The target was histidinol-phosphate transaminase from Gammaproteobacteria.

Target sequence: MLLGNGSDELIQLLALACDTGDTILSVEPSFVMYGMIAKFTRLNYQGVDLNDDFEIDLNAMLHSIETHQPKLIFIAYPNNPTGNTFDRAVIEEIIIASDALVVLDEAYYAYANDSFLDDIKKYPNLVLLRTVSKIGFAGLRLGLLIGAQDTVAQLDKLRLPYNINILTQVSANFLLREKEEINKNAQIILSERTKLSVTLSAITALKVYPSQANFILFKAPNANKLFATLKQKGVLIKNLSSAPKLTDCLRVTVGSDEQNQQFISIVEAFYH

Starting minibinder sequence: SDIAILAVFEFDRPPTEEEFALADFIAVFVYAEAAGLSEEEFQDALNGSAKRDPSLDPEKNILRIYVAPNN

Backbone model:
């Protein structure tokens, strides 16, 4: 099991760049780390509720920016745990409206149909976070912060105390093979995501949310009982039903065709 | 142009010299893709046309590499 922790160190660095009492703004539901890091670093946290389709309420967001004057705005793109992207124009309005550093967390960009990479040059207050899957060596995880040179240079001043020399050469062919394998696996996931989404949506009891990630969020009647049934039959998914704004929601990671069919078979039997 | 990156590599144990070299290559490669560099420009960046500034936290086994254009 890979834990996508490569960006967690960067999230902490961004929070540590703030002064005590500064505000982090995000949307809810979203990645729980944004609120947790604010608590651990003595920052204020404000979450603006997404609507029932997990879209950003632009007017509420702009109001919160004016009211709280955040130093840092986190937006997961695609969003965790809902799986969707947000309207690009809405994101751009948020970037323009605030003096905050706007951090787009693109942890799932390999599965998404959009990225703000080309927009970094347009918006000095925009930075991206990215995570790369585990590469070749045991325990290596990669987090990336991408932004304007002056912005990234200021954050680099918080670096740790020891510089090292790195002069050993490595074969480019090895790394190009690793990149190709990662991209091939992402394409397989995109294909399986489409199949799983279509099949789940055919189950009339479920509300299935659109996804640009490697998981699908869905609302299910008797979610806790379905979760327990799946677990009893050897299928473990994420039960989010006790979280605010996620009543009756479960999240399934997109797997192999065989894994997805096993999951579907159990869900279909549960609802007949 | 004026893009830079900060690459963070988390190891579960102290990295070897080979792993440092791999991390440096990856950081320059990712910088080159983000900046839209050609293969020739990437080779130039690897050979010194990009500024690199690595640091290691030996307690957490976290290697951090800042990559930016040389002016």
């Amino acid at each position: 099991m890979l834990l996508g922790n490569g960006s967690d160190e960067l999230i902490q660095l961004l929070a540590l760049a703030c002064d005590t009492g500064d505000t982090i703004l995000s949307v809810e539901p979203s990645f729980v780390m944004y609120g947790m890091i604010a608590k651990f670093t003595r920052l204020n946290y404000q979450g603006v509720d997404l609507n029932d389709d997990f879209e950003i309420d632009l007017n509420a967001m702009l109001h919160s920016i004016e009211t709280h004057q955040p130093k840092l705005i986190f937006i997961a793109y695609p969003n965790n745990p809902t799986g969707n992207t947000f309207d690009r124009a809405v994101i751009e309005e948020i970037i323009i409206a605030s003096d905050a550093l706007v951090v787009l967390d693109e942890a799932y960009y390999a599965y998404a149909n959009d990225s703000f990479l080309d927009d970094i040059k347009k918006y000095p207050n925009l930075v991206l976070l990215r995570t790369v899957s585990k590469i070749g060596f045991a325990g290596l995880r990669l987090g990336l912060l991408i932004g304007a040179q002056d912005t990234v240079a200021q954050l680099d001043k918080l670096r740790l105390p020891y510089n090292i020399n790195i002069l050993t050469q490595v074969s480019a062919n090895f790394l190009l093979r690793e990149k190709e394998e990662i991209n091939k696996n992402a394409q397989i996931i995109l294909s399986e995501r489409t199949k799983l989404s279509v099949t789940l949506s055919a189950i009339t009891a479920l509300k299935v949310y659109p996804s640009q990630a490697n998981f699908i969020l869905f609302k299910a009647p008797n979610a806790n009982k379905l979760f327990a049934t799946l677990k009893q039959k050897g299928v473990l998914i994420k039960n989010l039903s006790s979280a605010p704004k996620l009543t009756d929601c479960l999240r399934v990671t997109v797997g192999s065709d065989e894994q997805n069919q096993q999951f579907i078979s159990i869900v279909e039997a549960f609802y007949h | 142009s004026d893009i830079a990156i900060l690459a963070v590599f988390e190891f579960d144990r102290p990295p070897t010299e080979e792993e440092f070299a791999l991390a440096d290559f990856i950081a320059v490669f990712v910088y080159a893709e983000a900046a839209g560099l050609s293969e020739e420009e990437f080779q130039d960046a690897l050979n010194g046309s990009a500024k690199r500034d690595p640091s290691l936290d030996p307690e957490k086994n976290i290697l951090r590499i800042y990559v930016a254009p040389n002016n």

Every statement about binding rests on a computed assessment of a predicted structure, and nothing was measured.

The first step applied F29T/Y66L to the starting design, in the binder's first helix and third strand. Neither old residue had assignable contacts, because the starting design could not be placed reliably on the target. Predicted affinity was essentially unchanged, and the starting design remained the incumbent. Its placement stayed uncertain with the two aromatic rings removed, so little could be learned about either position.

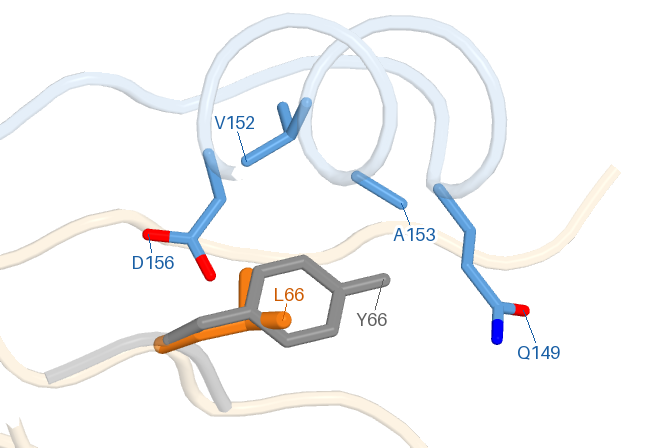
Y66L is shown near target Q149, V152, A153 and D156, with the old side chain in gray, the new one in orange and the target's residues in blue. Here and below, any dashes link polar atoms that lie close in one sampled model; the text follows the consensus of the predictions, so the two can differ.

The second step, A4V/E33R, enlarged a residue in the first strand and reversed a charge in the first helix, again with no known contacts to go on. The calculation disfavored the pair. No dependable binding mode emerged, and the decline could not be traced to either replacement.

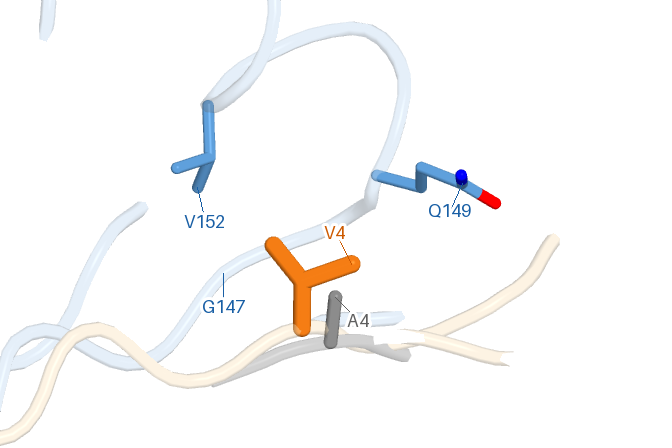
A4V is shown with target G147, Q149 and V152.

E33K/Y66A combined another charge reversal in that helix with the removal of a ring from the third strand, both at sites with undefined partners. Predicted affinity fell, and the complex remained unresolved. Both designs with a positive residue at binder position 33 had now lost ground, although each also carried a second replacement.

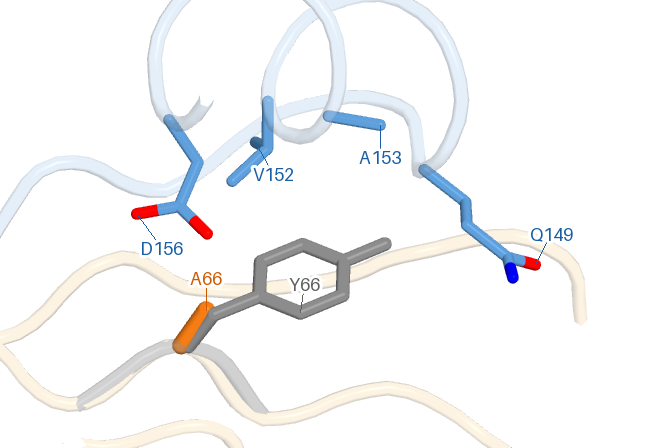
Y66A is shown with target Q149, V152, A153 and D156.

In the fourth step, A4I/L6D altered two first-strand residues whose contacts were likewise unknown. The pair was computed to be unfavorable, and the binder still found no clear position. Aspartate is generally a poor strand former and costly to bury, but no contacts were available to support that explanation.

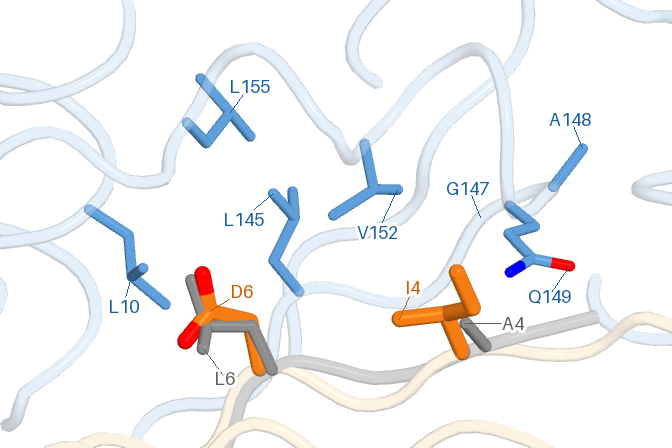
A4I/L6D is shown with target L10, L145, G147, A148, Q149, V152 and L155.

A23S added a hydroxyl group to a first-helix alanine with no established partner. The modelled interface improved greatly, and this design became the incumbent. The binder now had a well-defined placement, with its first strand paired to the target strand containing L145 and its first helix lying against target F137, T168 and L175. S23 itself made no persistent contact with the target. Its effect was therefore presumably indirect, perhaps through the packing of the binder's own helix.

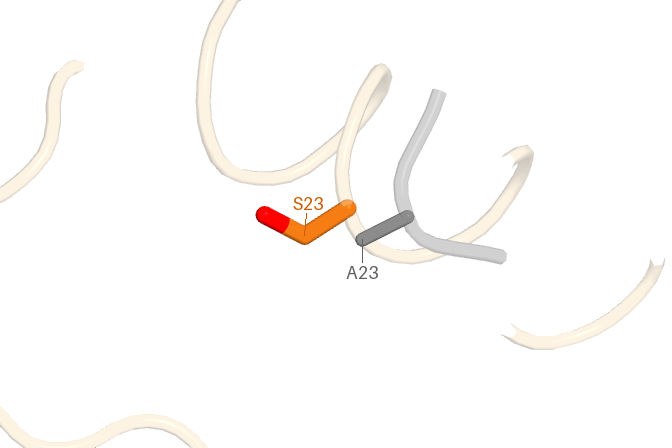
A23S is shown, with no target residue near enough to be drawn.

The sixth step introduced L6Q/N47Y into the new incumbent. Binder L6 had rested against target L10, L145, V152 and D156 and shared a backbone hydrogen bond with L145, whereas N47, in the second helix, had no lasting contact. Predicted affinity fell sharply. The binder could no longer be positioned reliably. A polar amide in a largely hydrophobic patch was the more likely cause, though a contribution from N47Y could not be excluded.

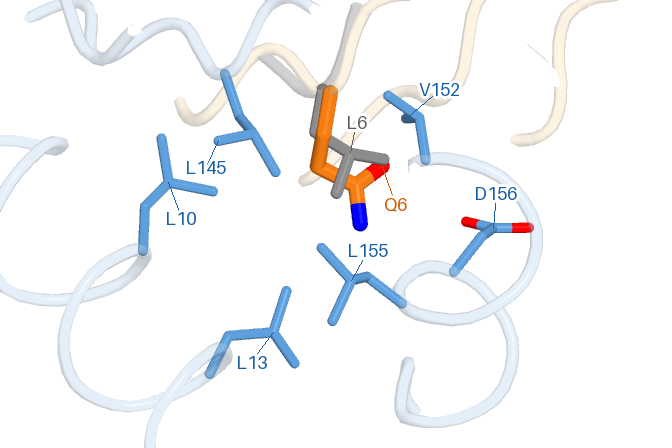
L6Q is shown with target L10, L13, L145, V152, L155 and D156.

F11L/L22Y changed a first-strand phenylalanine that did not consistently reach the target and a first-helix leucine that lay against target F137. The calculation showed no real preference, and the incumbent was kept. L11 also stayed clear of the target, while Y22 retained F137 and reached F174. Elsewhere, binder F25 lost its packing with target T168, and binder I26 lost target F137. The larger ring appeared to redistribute contacts along the helix without a net gain.

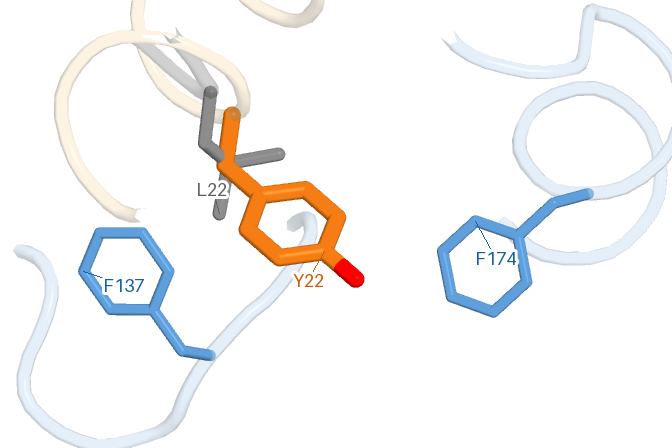
L22Y is shown with target F137 and F174.

Next came I5W/R64D. In the first strand, I5 had packed against target I146. In the third, R64 had formed a salt bridge with target D156, hydrogen-bonded to the backbone of L158 and lain against L160. The pair was strongly disfavored by the calculation, and the defined binding mode disappeared. Aspartate would set a negative charge near target D156 and could not donate arginine's hydrogen bond, while tryptophan might crowd the paired strands. Either could have accounted for the loss.

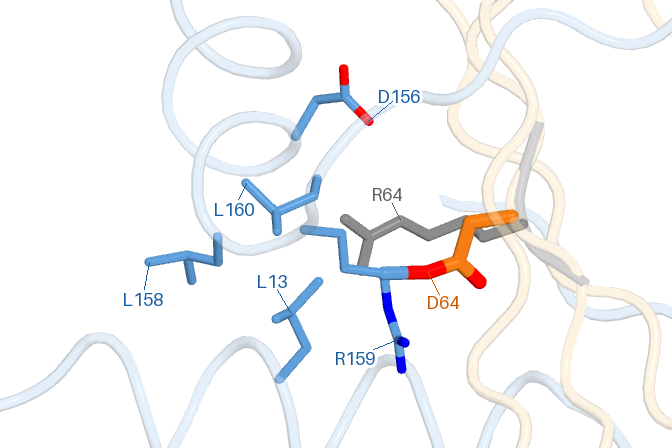
R64D is shown with target L13, D156, L158, R159 and L160.

The ninth step, D24E/E33D, preserved two charges in the first helix while changing their reach. D24 had packed against target I166 and hydrogen-bonded to T168, and E33 had both packed and formed a salt bridge with target K179. These replacements were expected to reduce affinity. E24 only grazed target I166, L167 and T168, and D33 kept the salt bridge without the packing. Binder F29 gained target L176, but binder F25 and I26 lost target T168 and F137, respectively. Side-chain length thus seemed to matter even at constant charge, possibly because the shorter aspartate at position 24 was better spaced for T168.

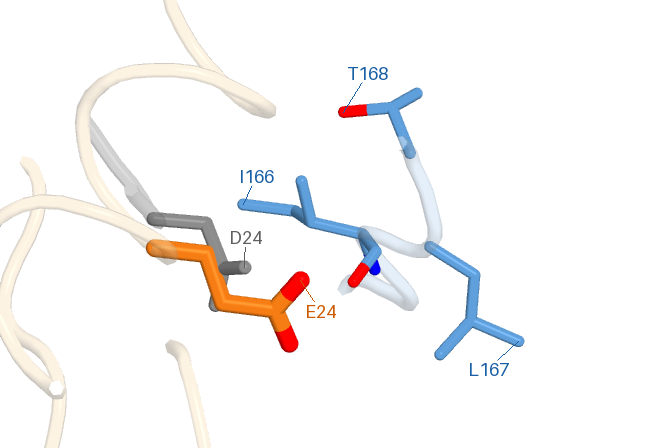
D24E is shown with target I166, L167 and T168.

A21P/E33M also fell within the first helix, where the backbone of A21 had hydrogen-bonded to target T168 and E33 had paired with target K179. Predicted affinity held about level, so the incumbent stood. P21, which has no amide hydrogen to donate, merely brushed target I166, L167 and T168, and M33 made only glancing contact with K179. Binder L6 also lost its packing with target L145, V152 and D156. New contacts may have compensated: binder S55 met target R159, binder L56 met target Y162, and binder R64 formed a salt bridge with target E9. The salt bridge to K179 was apparently dispensable in this setting.

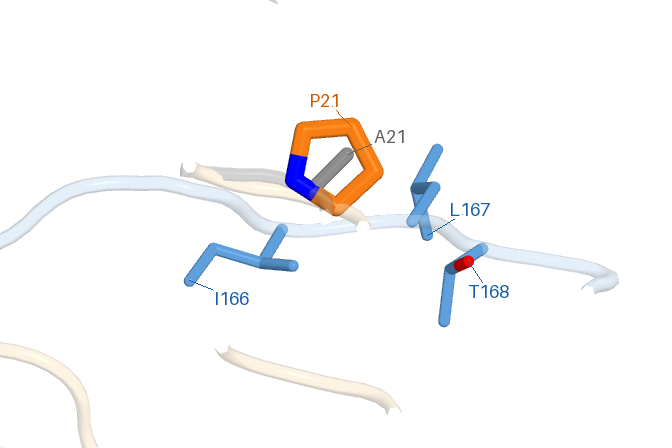
A21P is shown with target I166, L167 and T168.

Y66W enlarged a third-strand ring that had rested on V152, A153 and D156 of a target helix. The modelled interface deteriorated severely. With tryptophan there, the binder had no dependable placement, suggesting that the fused ring did not fit the surface occupied by tyrosine. The earlier leucine and alanine variants had been paired with other replacements in an unplaced binder, so they did not establish whether a smaller residue would serve.

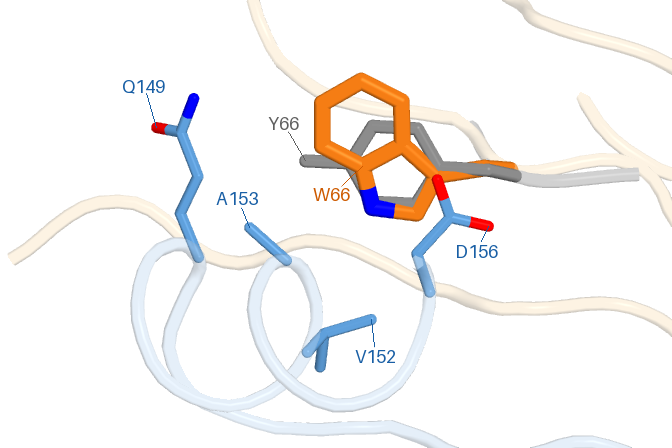
Y66W is shown with target Q149, V152, A153 and D156.

The twelfth step was F25Y/L56F. In the first helix, F25 had covered target T168, V170, S171, A172 and L175, and in the second strand L56 had shared a backbone hydrogen bond with target Y162. Predicted affinity rose, and both replacements were carried forward. Y25 retained all of those partners except T168. F56 kept the backbone bond and added packing against target I164. Binder S55 also gained a hydrogen bond to the backbone of target L160, while binder L6 lost its packing with target L145. Better hydrophobic coverage of the target loop was a plausible source of the gain, but neither replacement was tested alone.

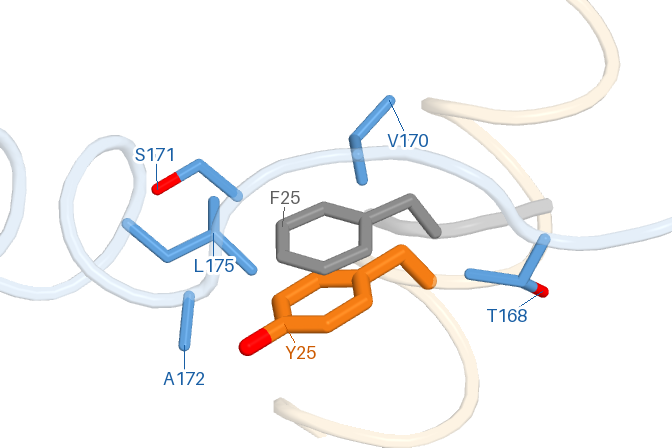
F25Y is shown with target T168, V170, S171, A172 and L175.

F29Y/D53Y was then applied to that incumbent. F29, in the first helix, had lain against target L175. D53, in the second strand, had made a salt bridge and a backbone hydrogen bond with target R159, but sat close to the like charge of target D156. The pair was computed to be favorable and was retained. Y29 packed against target K179, which now held binder E33 by the salt bridge alone. Y53 kept the backbone bond to R159 while giving up both charge interactions. Binder F11 reached target F137, and binder P54 gained a backbone hydrogen bond with target I164, although binder R64 came close to the like charge of target R159. Relief of the repulsion from D156 and closer backbone pairing may have outweighed the lost salt bridge, but the two replacements could not be separated.

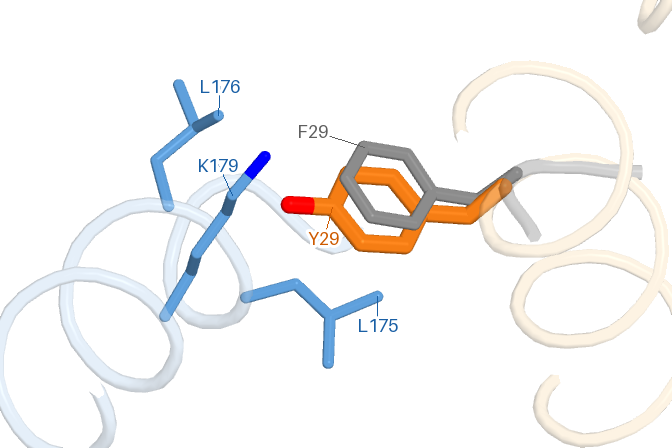
F29Y is shown with target L175, L176 and K179.

In the fourteenth step, D2N/E33L removed two negative charges. D2, in the binder's N-terminal loop, had shared a backbone hydrogen bond with target Q149, and E33 had supplied the salt bridge to target K179. This pair was expected to reduce affinity substantially. N2 preserved the backbone bond, but L33 made no sustained contact. Binder F11 lost target F137, and binder Y53 and P54 lost their backbone bonds to target R159. Binder L6 regained target L145 and binder E10 met target G6. Since the earlier design containing M33 had lost the same salt bridge without penalty, that loss alone was an insufficient explanation, and a wider shift of the binder may have contributed.

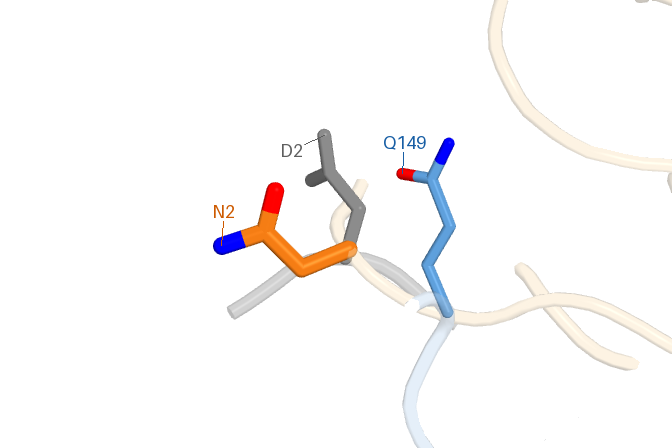
D2N is shown with target Q149.

The best design overall was the one from the thirteenth step, carrying A23S/F25Y/F29Y/D53Y/L56F. It had a confidently modelled interface and far higher predicted affinity than the starting design.

Final sequence: SDIAILAVFEFDRPPTEEEFALSDYIAVYVYAEAAGLSEEEFQDALNGSAKRYPSFDPEKNILRIYVAPNN

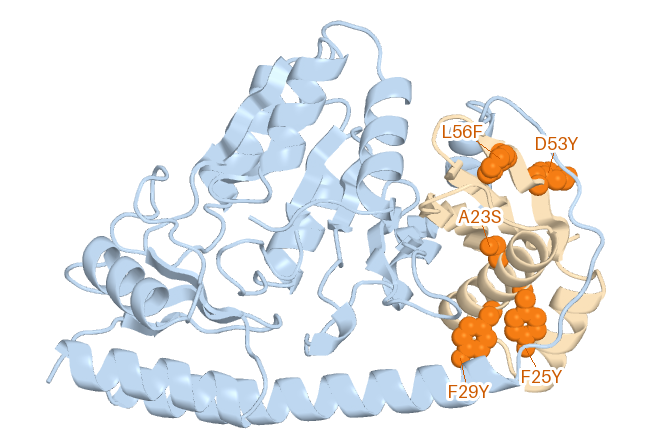
The whole final complex is shown with the target in pale blue, the binder in pale orange and the side chains that differ from the start as orange spheres.

The predictions favored a binder that paired its backbone with the target in two places. The first strand ran along target R141 to G147, with hydrophobic I5, L6, V8, F9 and F11 covering nearby nonpolar residues and with E10 and D12 forming salt bridges to target R141. Binder residues 53 to 56 followed the target loop from R159 to I164. Favored designs carried aromatic residues at binder positions 53 and 56 and tyrosines at 25 and 29, facing target V170 to K179, although these arrived in pairs. They also kept D24 beside target I166, E33 beside target K179, and R64 and Y66 beside target D156. S23 gave the largest predicted gain without engaging the target. The calculation disfavored tryptophan at position 66 on its own. In combination with other replacements, it also disfavored polar or charged residues at 6, tryptophan at 5, aspartate at 64, glutamate at 24 and every alternative tried at 33 except methionine.